# Fitting a nanobody to the two ends of an oxidase chain

How do you grip a surface where greasy side chains, charges and exposed backbone lie side by side? That was the problem posed by our target, a pyridoxamine 5'-phosphate oxidase family protein from Crenobacter sp. SG2303. At this site, the two ends of the chain met beside a glutamate-bearing loop.

The target sequence: MTTQELYEFIDRHDHAVLASVTPLHTPEAALVGIAVTPELELVFDTSKNSRKYPNIRQNDQVALVIGWVNETTVQYEGEVWEPSAEMVGRYKDVYFAKFPNGRKRESWPDIAYLVVTPKWIRYSDFNHDPAQIVELRLGK

The starting binder, a nanobody: EVQLQASGGGLVQAGGSLRLSCAASRSLSEIFYTGWYRQAPGKQRELVASIFSTGRTNYPDSVKGRFAISRDNAENTVYLQMNSLKPEDTAVYYCNTIDLDLQQFWGQGTQVTVSS

A model of the two together, with the target as the first chain:
Amino acid sequence: MTTQELYEFIDRHDHAVLASVTPLHTPEAALVGIAVTPELELVFDTSKNSRKYPNIRQNDQVALVIGWVNETTVQYEGEVWEPSAEMVGRYKDVYFAKFPNGRKRESWPDIAYLVVTPKWIRYSDFNHDPAQIVELRLGK
Amino acid sequence: EVQLQASGGGLVQAGGSLRLSCAASRSLSEIFYTGWYRQAPGKQRELVASIFSTGRTNYPDSVKGRFAISRDNAENTVYLQMNSLKPEDTAVYYCNTIDLDLQQFWGQGTQVTVSS
Repeated sequence: MTTQELYEFIDRHDHAVLASVTPLHTPEAALVGIAVTPELELVFDTSKNSRKYPNIRQNDQVALVIGWVNETTVQYEGEVWEPSAEMVGRYKDVYFAKFPNGRKRESWPDIAYLVVTPKWIRYSDFNHDPAQIVELRLGK
Repeated sequence: EVQLQASGGGLVQAGGSLRLSCAASRSLSEIFYTGWYRQAPGKQRELVASIFSTGRTNYPDSVKGRFAISRDNAENTVYLQMNSLKPEDTAVYYCNTIDLDLQQFWGQGTQVTVSS
């Protein structure tokens, strides 16, 4: 598997399940629409009124599952950050290229655009025996 | 297979600077990601700088503004410029790469010692 193939696998999934951690160290999961950069960063929008937003603001560690059909999946661990006004345009371009209708939400007062920097990624294909596993460590 | 040679460590006074080098055996165009890590005795290895093939860089808060990663494609070398060094920066420093086939390789470490 190449970097381009991993990028393409992530890119063809519109959604992921995102796990975040409360101040009491308990997990919470939510569905997010995702776009991916060539560096395998993830971009998603969320409401500042969502449960995930305060979780991420006090604990930037997240885990995601991307893909769960056809015996293939990506597990993704990373750090979430909110881009500055100077940086957000690049990430918005990536997000809106995938979700053009998402531009309707850009002007909403409670909208946020968040980026996940990957620290660990595992691709698993269970159509093989043993399963085909590819694992990356970025920042660990 | 990518072979990595890390060099440039040494003894330096607090507030001083060092530049570490990570020379790769292949063209940097075949490298997706390079990371500089450090490990002090009894501590876990931690990332201190990374650079992607696109030029995107990342730093943890502990070194942000003091450390700068760069690359020289003609020399197949990735550099870590370390400024305003503190005794807490004392560690063995390692470079690591991920190639375009998602293979990960580690260099041998280079010792950095910062005296007060």

Every structure and binding outcome here came from computation, and nothing was measured. Residues are numbered sequentially along each chain, without an antibody numbering scheme. In each round, a script changed the best design so far, which I will call the parent.

## 1. T54V

We began in the binder's CDR2, where T54 lay against target E39 and hydrogen-bonded to it. Bearing the T54V substitution, the binder was predicted to bind far less strongly. It could not be placed reliably on the target. Valine has threonine's shape without its hydroxyl, so the hydrogen bond probably mattered.

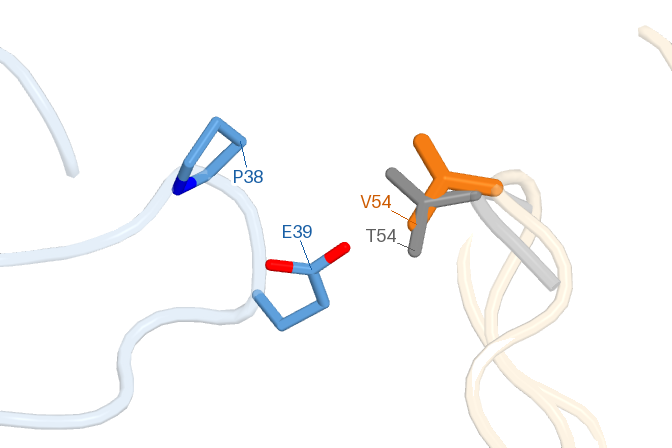
T54V beside target P38 and E39, with the old side chain gray, the new one orange and target residues blue. Throughout, dashed lines are the polar contacts of just the one model drawn; the description keeps to bonds found in a majority of the models.

## 2. F32M

In CDR1, the ring of F32 rested against target T3, E39 and L40. F32M appeared to impair predicted binding severely. No dependable pose emerged, perhaps because flexible methionine could not replace a flat, rigid ring.

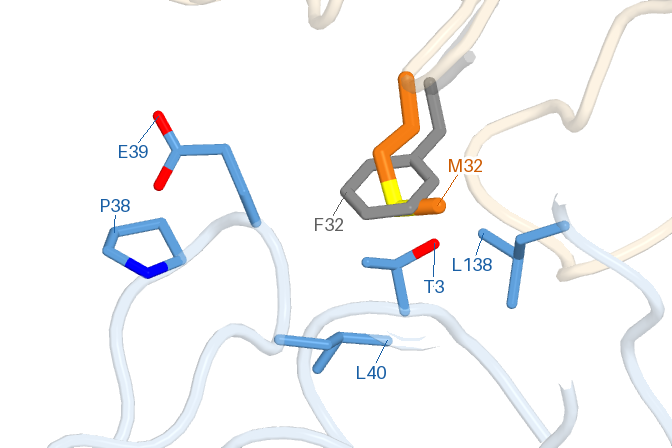
F32M with target T3, E39 and L40.

## 3. N58D and I98Q

N58 in CDR2 grazed target T117, while I98 in CDR3 leaned on target L138. Introduced together, N58D and I98Q were a major setback for modelled binding. The binder's position became uncertain. A polar amide may have been a poor partner for leucine, although the new negative charge could also have hurt.

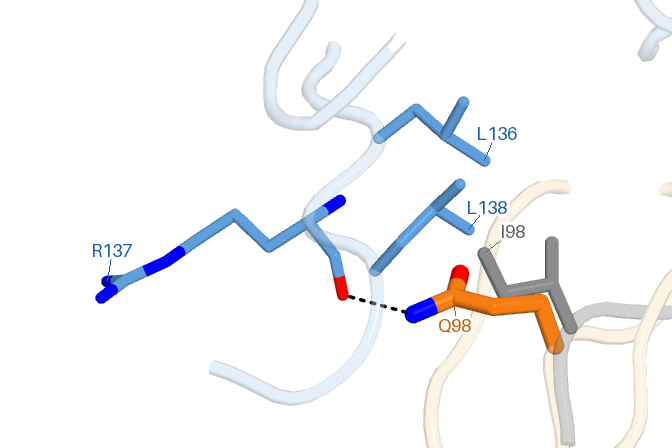
I98Q with target L136, R137 and L138.

## 4. T54H and R56E

Binder T54 hydrogen-bonded to target E39. Nearby R56 touched target E39 and W81, formed a salt bridge with E41 and hydrogen-bonded to Y91, close to the like-charged R90. Compared with the parent, T54H with R56E produced much looser predicted binding. No trustworthy complex resulted. Losing the hydroxyl and placing an acid near two glutamates were both plausible causes.

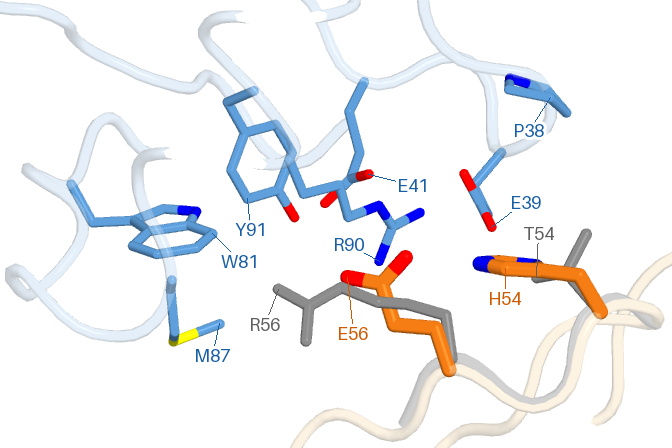
T54H and R56E, overlaid on the parent's pose, with target E39, E41, R90 and Y91.

## 5. L102I

L102 in CDR3 bridged both ends of the target, touching M1, T2, T3, L6, V134 and L136. With L102I, computed binding improved, and this variant became the parent. Isoleucine kept the same partners, while framework Y37 lost its contact with target K140. Branching nearer the backbone may have suited this largely nonpolar patch, but the contacts alone did not explain the gain.

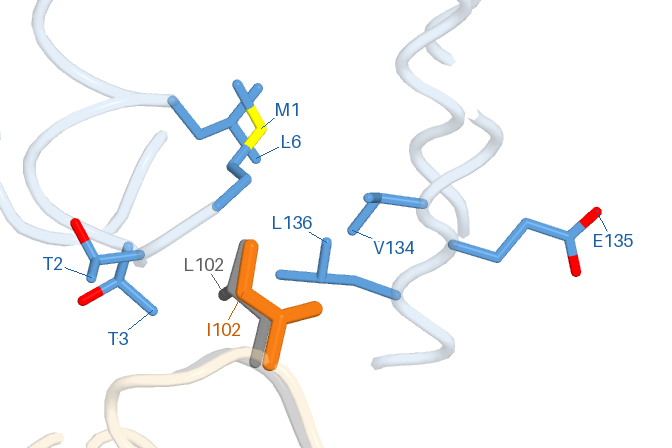
L102I among target M1, T3, L6, V134 and L136.

## 6. Y33F and I98R

Binder Y33, in CDR1, and I98 both pressed against target L138, and in this parent Y33 also hydrogen-bonded to its backbone. Predicted binding after Y33F and I98R was far weaker. The model offered no reliable placement. The missing hydroxyl, a charge beside leucine, or both could have been responsible.

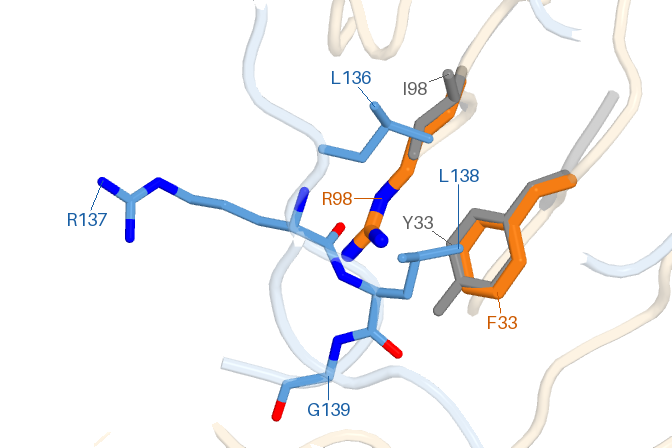
Y33F and I98R, overlaid on the parent's pose, with target L136 through G139.

## 7. R56L and D101S

By now, binder R56 touched target E39 and hydrogen-bonded to Y91, without its earlier salt bridge. D101 in CDR3 only brushed target M1 and T2. Bearing R56L and D101S, the binder was expected to bind more strongly, and both changes were carried forward. L56 kept the E39 contact but lost the hydrogen bond, and S101 remained peripheral. Shedding two charges may have made it cheaper to displace water, though neither change was tested alone.

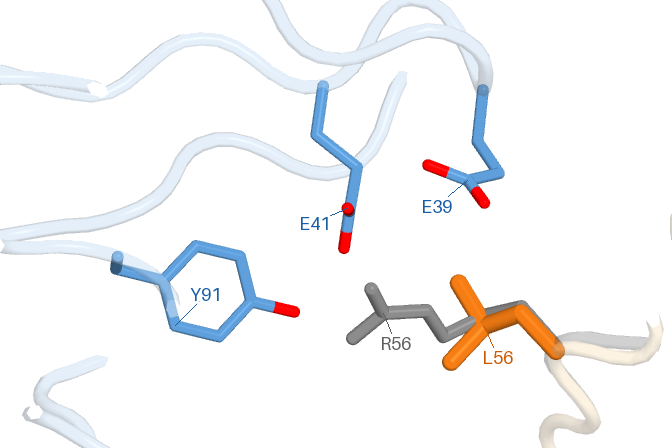
R56L with target E39, E41 and Y91.

## 8. I98W and S101T

Binder I98 now contacted both target L136 and L138, while S101 skimmed M1 and T2. I98W with S101T appeared to impair modelled binding greatly. No convincing pose was found. I would suspect crowding by the bulky tryptophan, but this pair could not establish that.

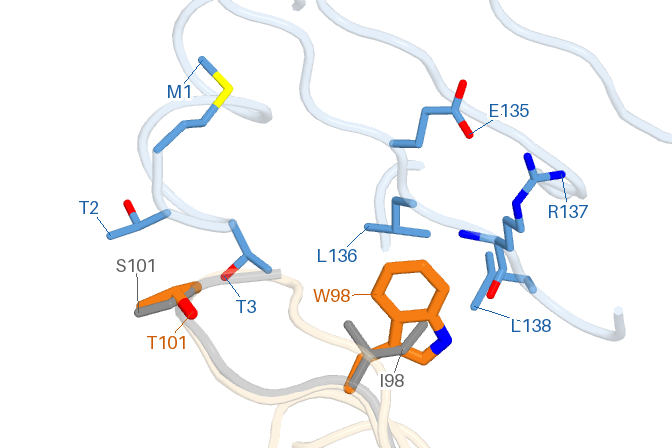
I98W and S101T, overlaid on the parent's pose, with target M1, T2, L136 and L138.

## 9. F32L and L100I

Binder F32 sat against target T3, E39 and L40, and L100 in CDR3 made a backbone-to-backbone hydrogen bond with T3. Introduced into this parent, F32L and L100I were a large setback for predicted binding. The complex became uncertain. Losing the ring would fit round 2, although isoleucine might also have strained the backbone pairing.

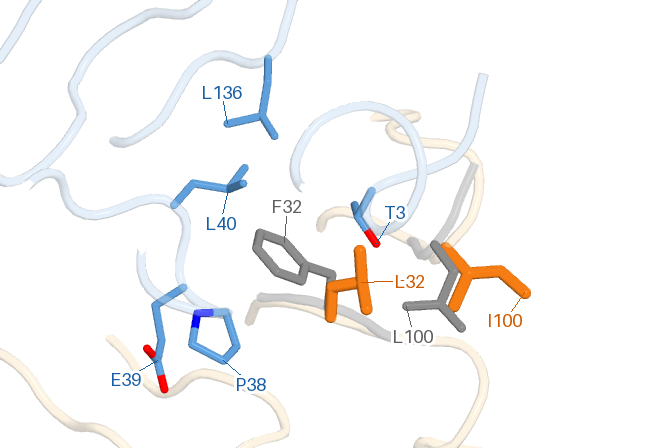
F32L and L100I, overlaid on the parent's pose, with target T3, E39 and L40.

## 10. Y33R and T54S

Binder Y33 lay on target L138, and T54 held its hydrogen bond to E39. Compared with the parent, Y33R with T54S produced far looser computed binding. There was no dependable structure to inspect. Serine retained a hydroxyl, so the trouble may have been its missing methyl group, or the exchange of a ring for charged arginine.

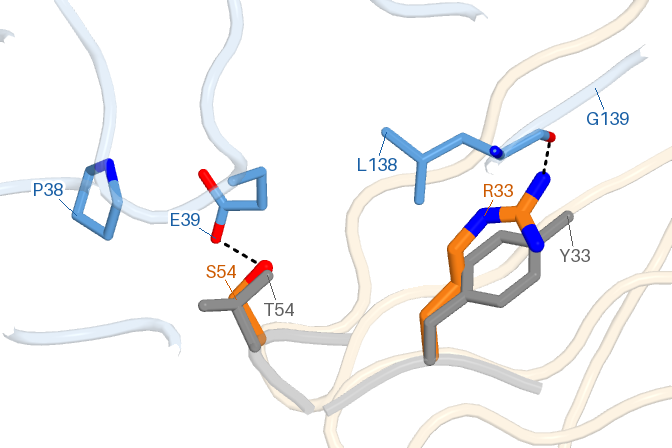
Y33R and T54S with target E39, L138 and G139.

## 11. L100A

Binder L100 was hydrogen-bonded to target T3 through their backbones. With L100A, predicted binding persisted about unchanged, and the parent was retained. Alanine made the same bond, suggesting that most of the leucine side chain contributed little.

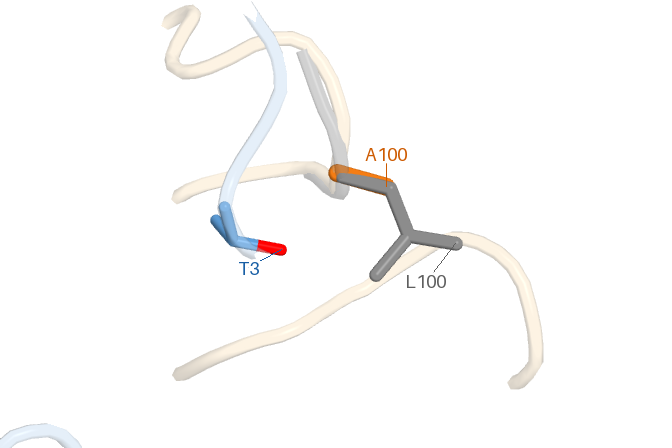
L100A beside target T3.

## 12. D99T and S101T

In CDR3, D99 lightly touched target T3, as S101 did M1 and T2. Modelled binding after D99T and S101T was stronger, giving us a new parent. Both threonines made equally faint contacts, which left the gain unexplained. Threonine favors extended backbones, so the pair may have steadied the loop. The presence of S101T here also cast more suspicion on tryptophan in round 8.

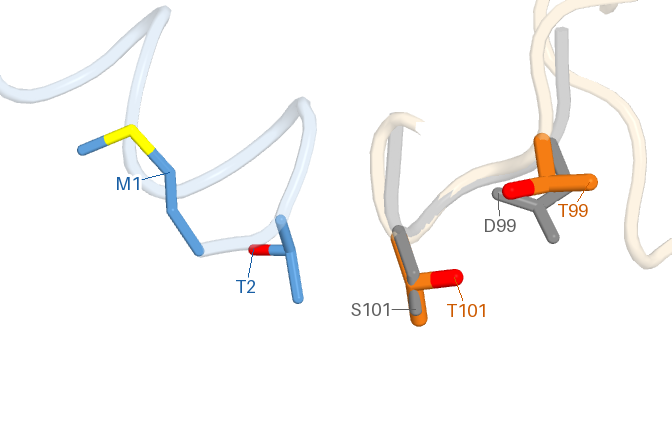
D99T and S101T near target M1 and T2.

## 13. Y33V and L56N

Binder Y33 rested on target L138, and L56 on E39. Bearing Y33V and L56N, the binder was predicted to bind much less strongly. It adopted a different pose, with V33 grazing target A97 and N56 hydrogen-bonding to target D11. Altering two packing residues together may have undermined the original arrangement.

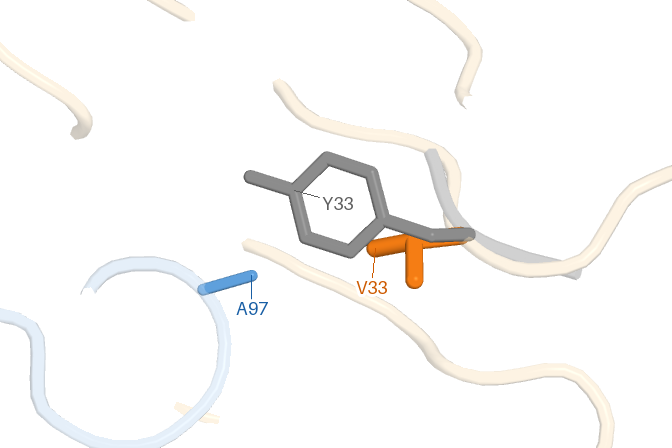
Y33V near target A97, with the parent overlaid on the variant's pose.

## 14. L100S

Binder L100 still paired its backbone with target T3. L100S appeared to impair predicted binding. The hydrogen bond survived, but framework L47 lost contact with target G139. Since alanine had been tolerated, serine's polarity or backbone preferences seemed likelier causes than its small size.

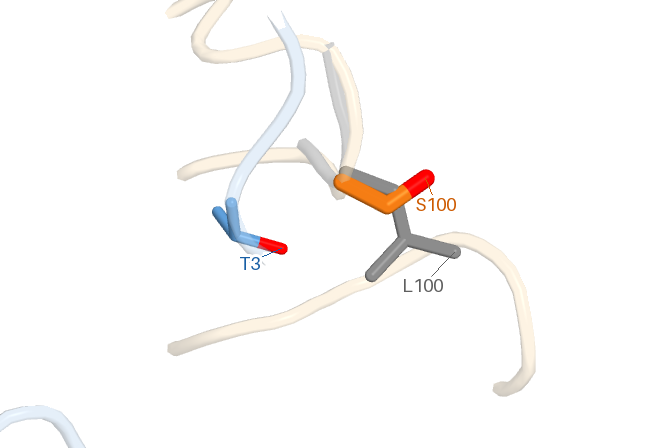
L100S beside target T3.

## 15. Y33V and F52Y

Binder Y33 contacted target L138, while F52 in CDR2 spanned E39 and L138. Introduced together, Y33V and F52Y were roughly neutral for computed binding, and the parent stayed. V33 scarcely reached L138, and Y52 kept only E39, so the contacts did not explain this tolerance. Either Y52 compensated, or the loss in round 13 depended on L56N.

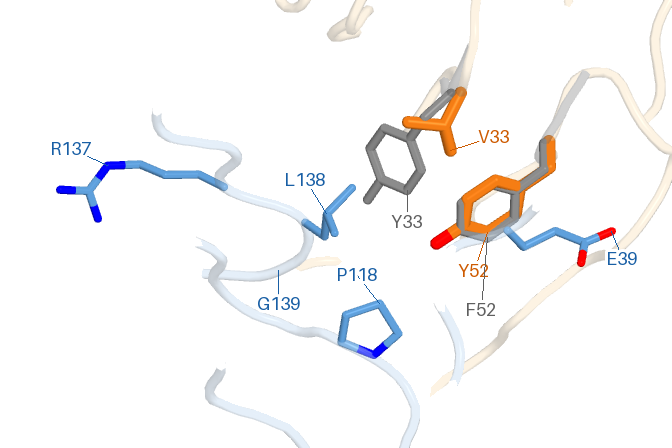
Y33V and F52Y with target E39, P118 and L138.

## 16. I102L and Q104S

Binder I102 nestled between the target's chain ends, while Q104 in CDR3 hydrogen-bonded to the backbone of target R137. Compared with the parent, I102L with Q104S produced much looser predicted binding. No reliable pose remained. Leucine had supported a pose in the starting design, so serine's shorter reach may have added to the cost of undoing round 5.

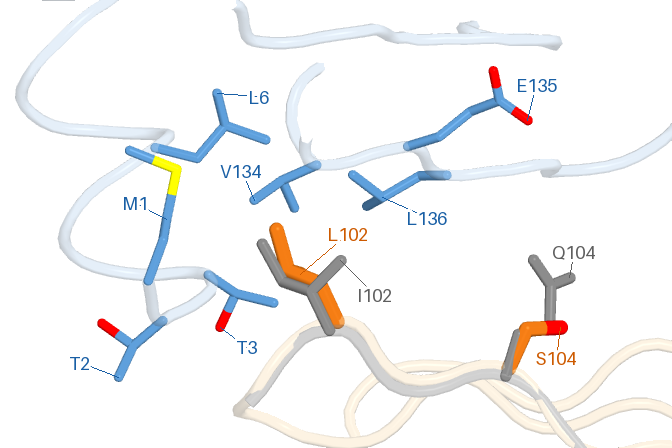
I102L and Q104S, overlaid on the parent's pose, with target M1, L6, V134 and L136.

## What the target asked of a binder

The best design came from round 12. It carried R56L, D99T, D101T and L102I, had a confidently modelled interface, and was predicted to bind far better than the start.

Its sequence: EVQLQASGGGLVQAGGSLRLSCAASRSLSEIFYTGWYRQAPGKQRELVASIFSTGLTNYPDSVKGRFAISRDNAENTVYLQMNSLKPEDTAVYYCNTITLTIQQFWGQGTQVTVSS

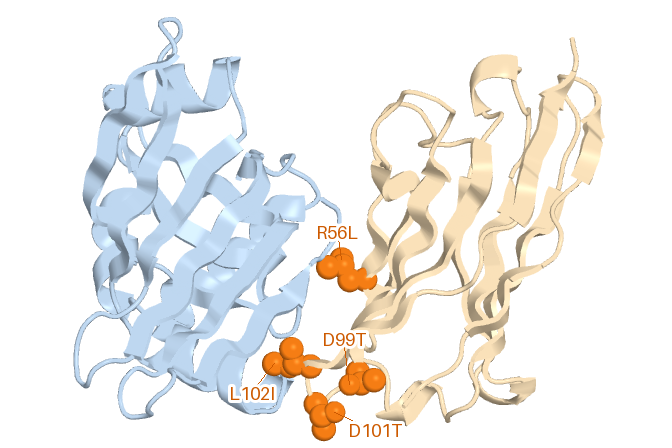
The final complex, with the target pale blue, the binder pale orange and side chains that differ from the start as orange spheres.

So what did the predictions favor? At the target's chain ends, they favored branched, nonpolar binder side chains: I102 between the two ends, and I98 against target L136 and L138. At the loop bearing target E39, they favored the binder's aromatic F32 and hydrogen-bonding T54, with F52 reaching across to target L138.

Around these, the binder held the target's backbone, with Y37 bonding to G139, Q104 to R137, and the main chain of position 100 to T3. Leucine or alanine served at 100, while serine fared worse. Binder position 33 could do without its ring, at least alongside F52Y. At the margins, the predictions favored uncharged L56, T99 and T101, although each arrived in a paired change.

The clearest things to avoid were replacing the ring at binder position 32 and removing the hydroxyl at 54. Paired changes also argued, less firmly, against polar, charged or bulky residues at 98, arginine at 33, glutamate or asparagine at 56, and a shortened side chain at 104.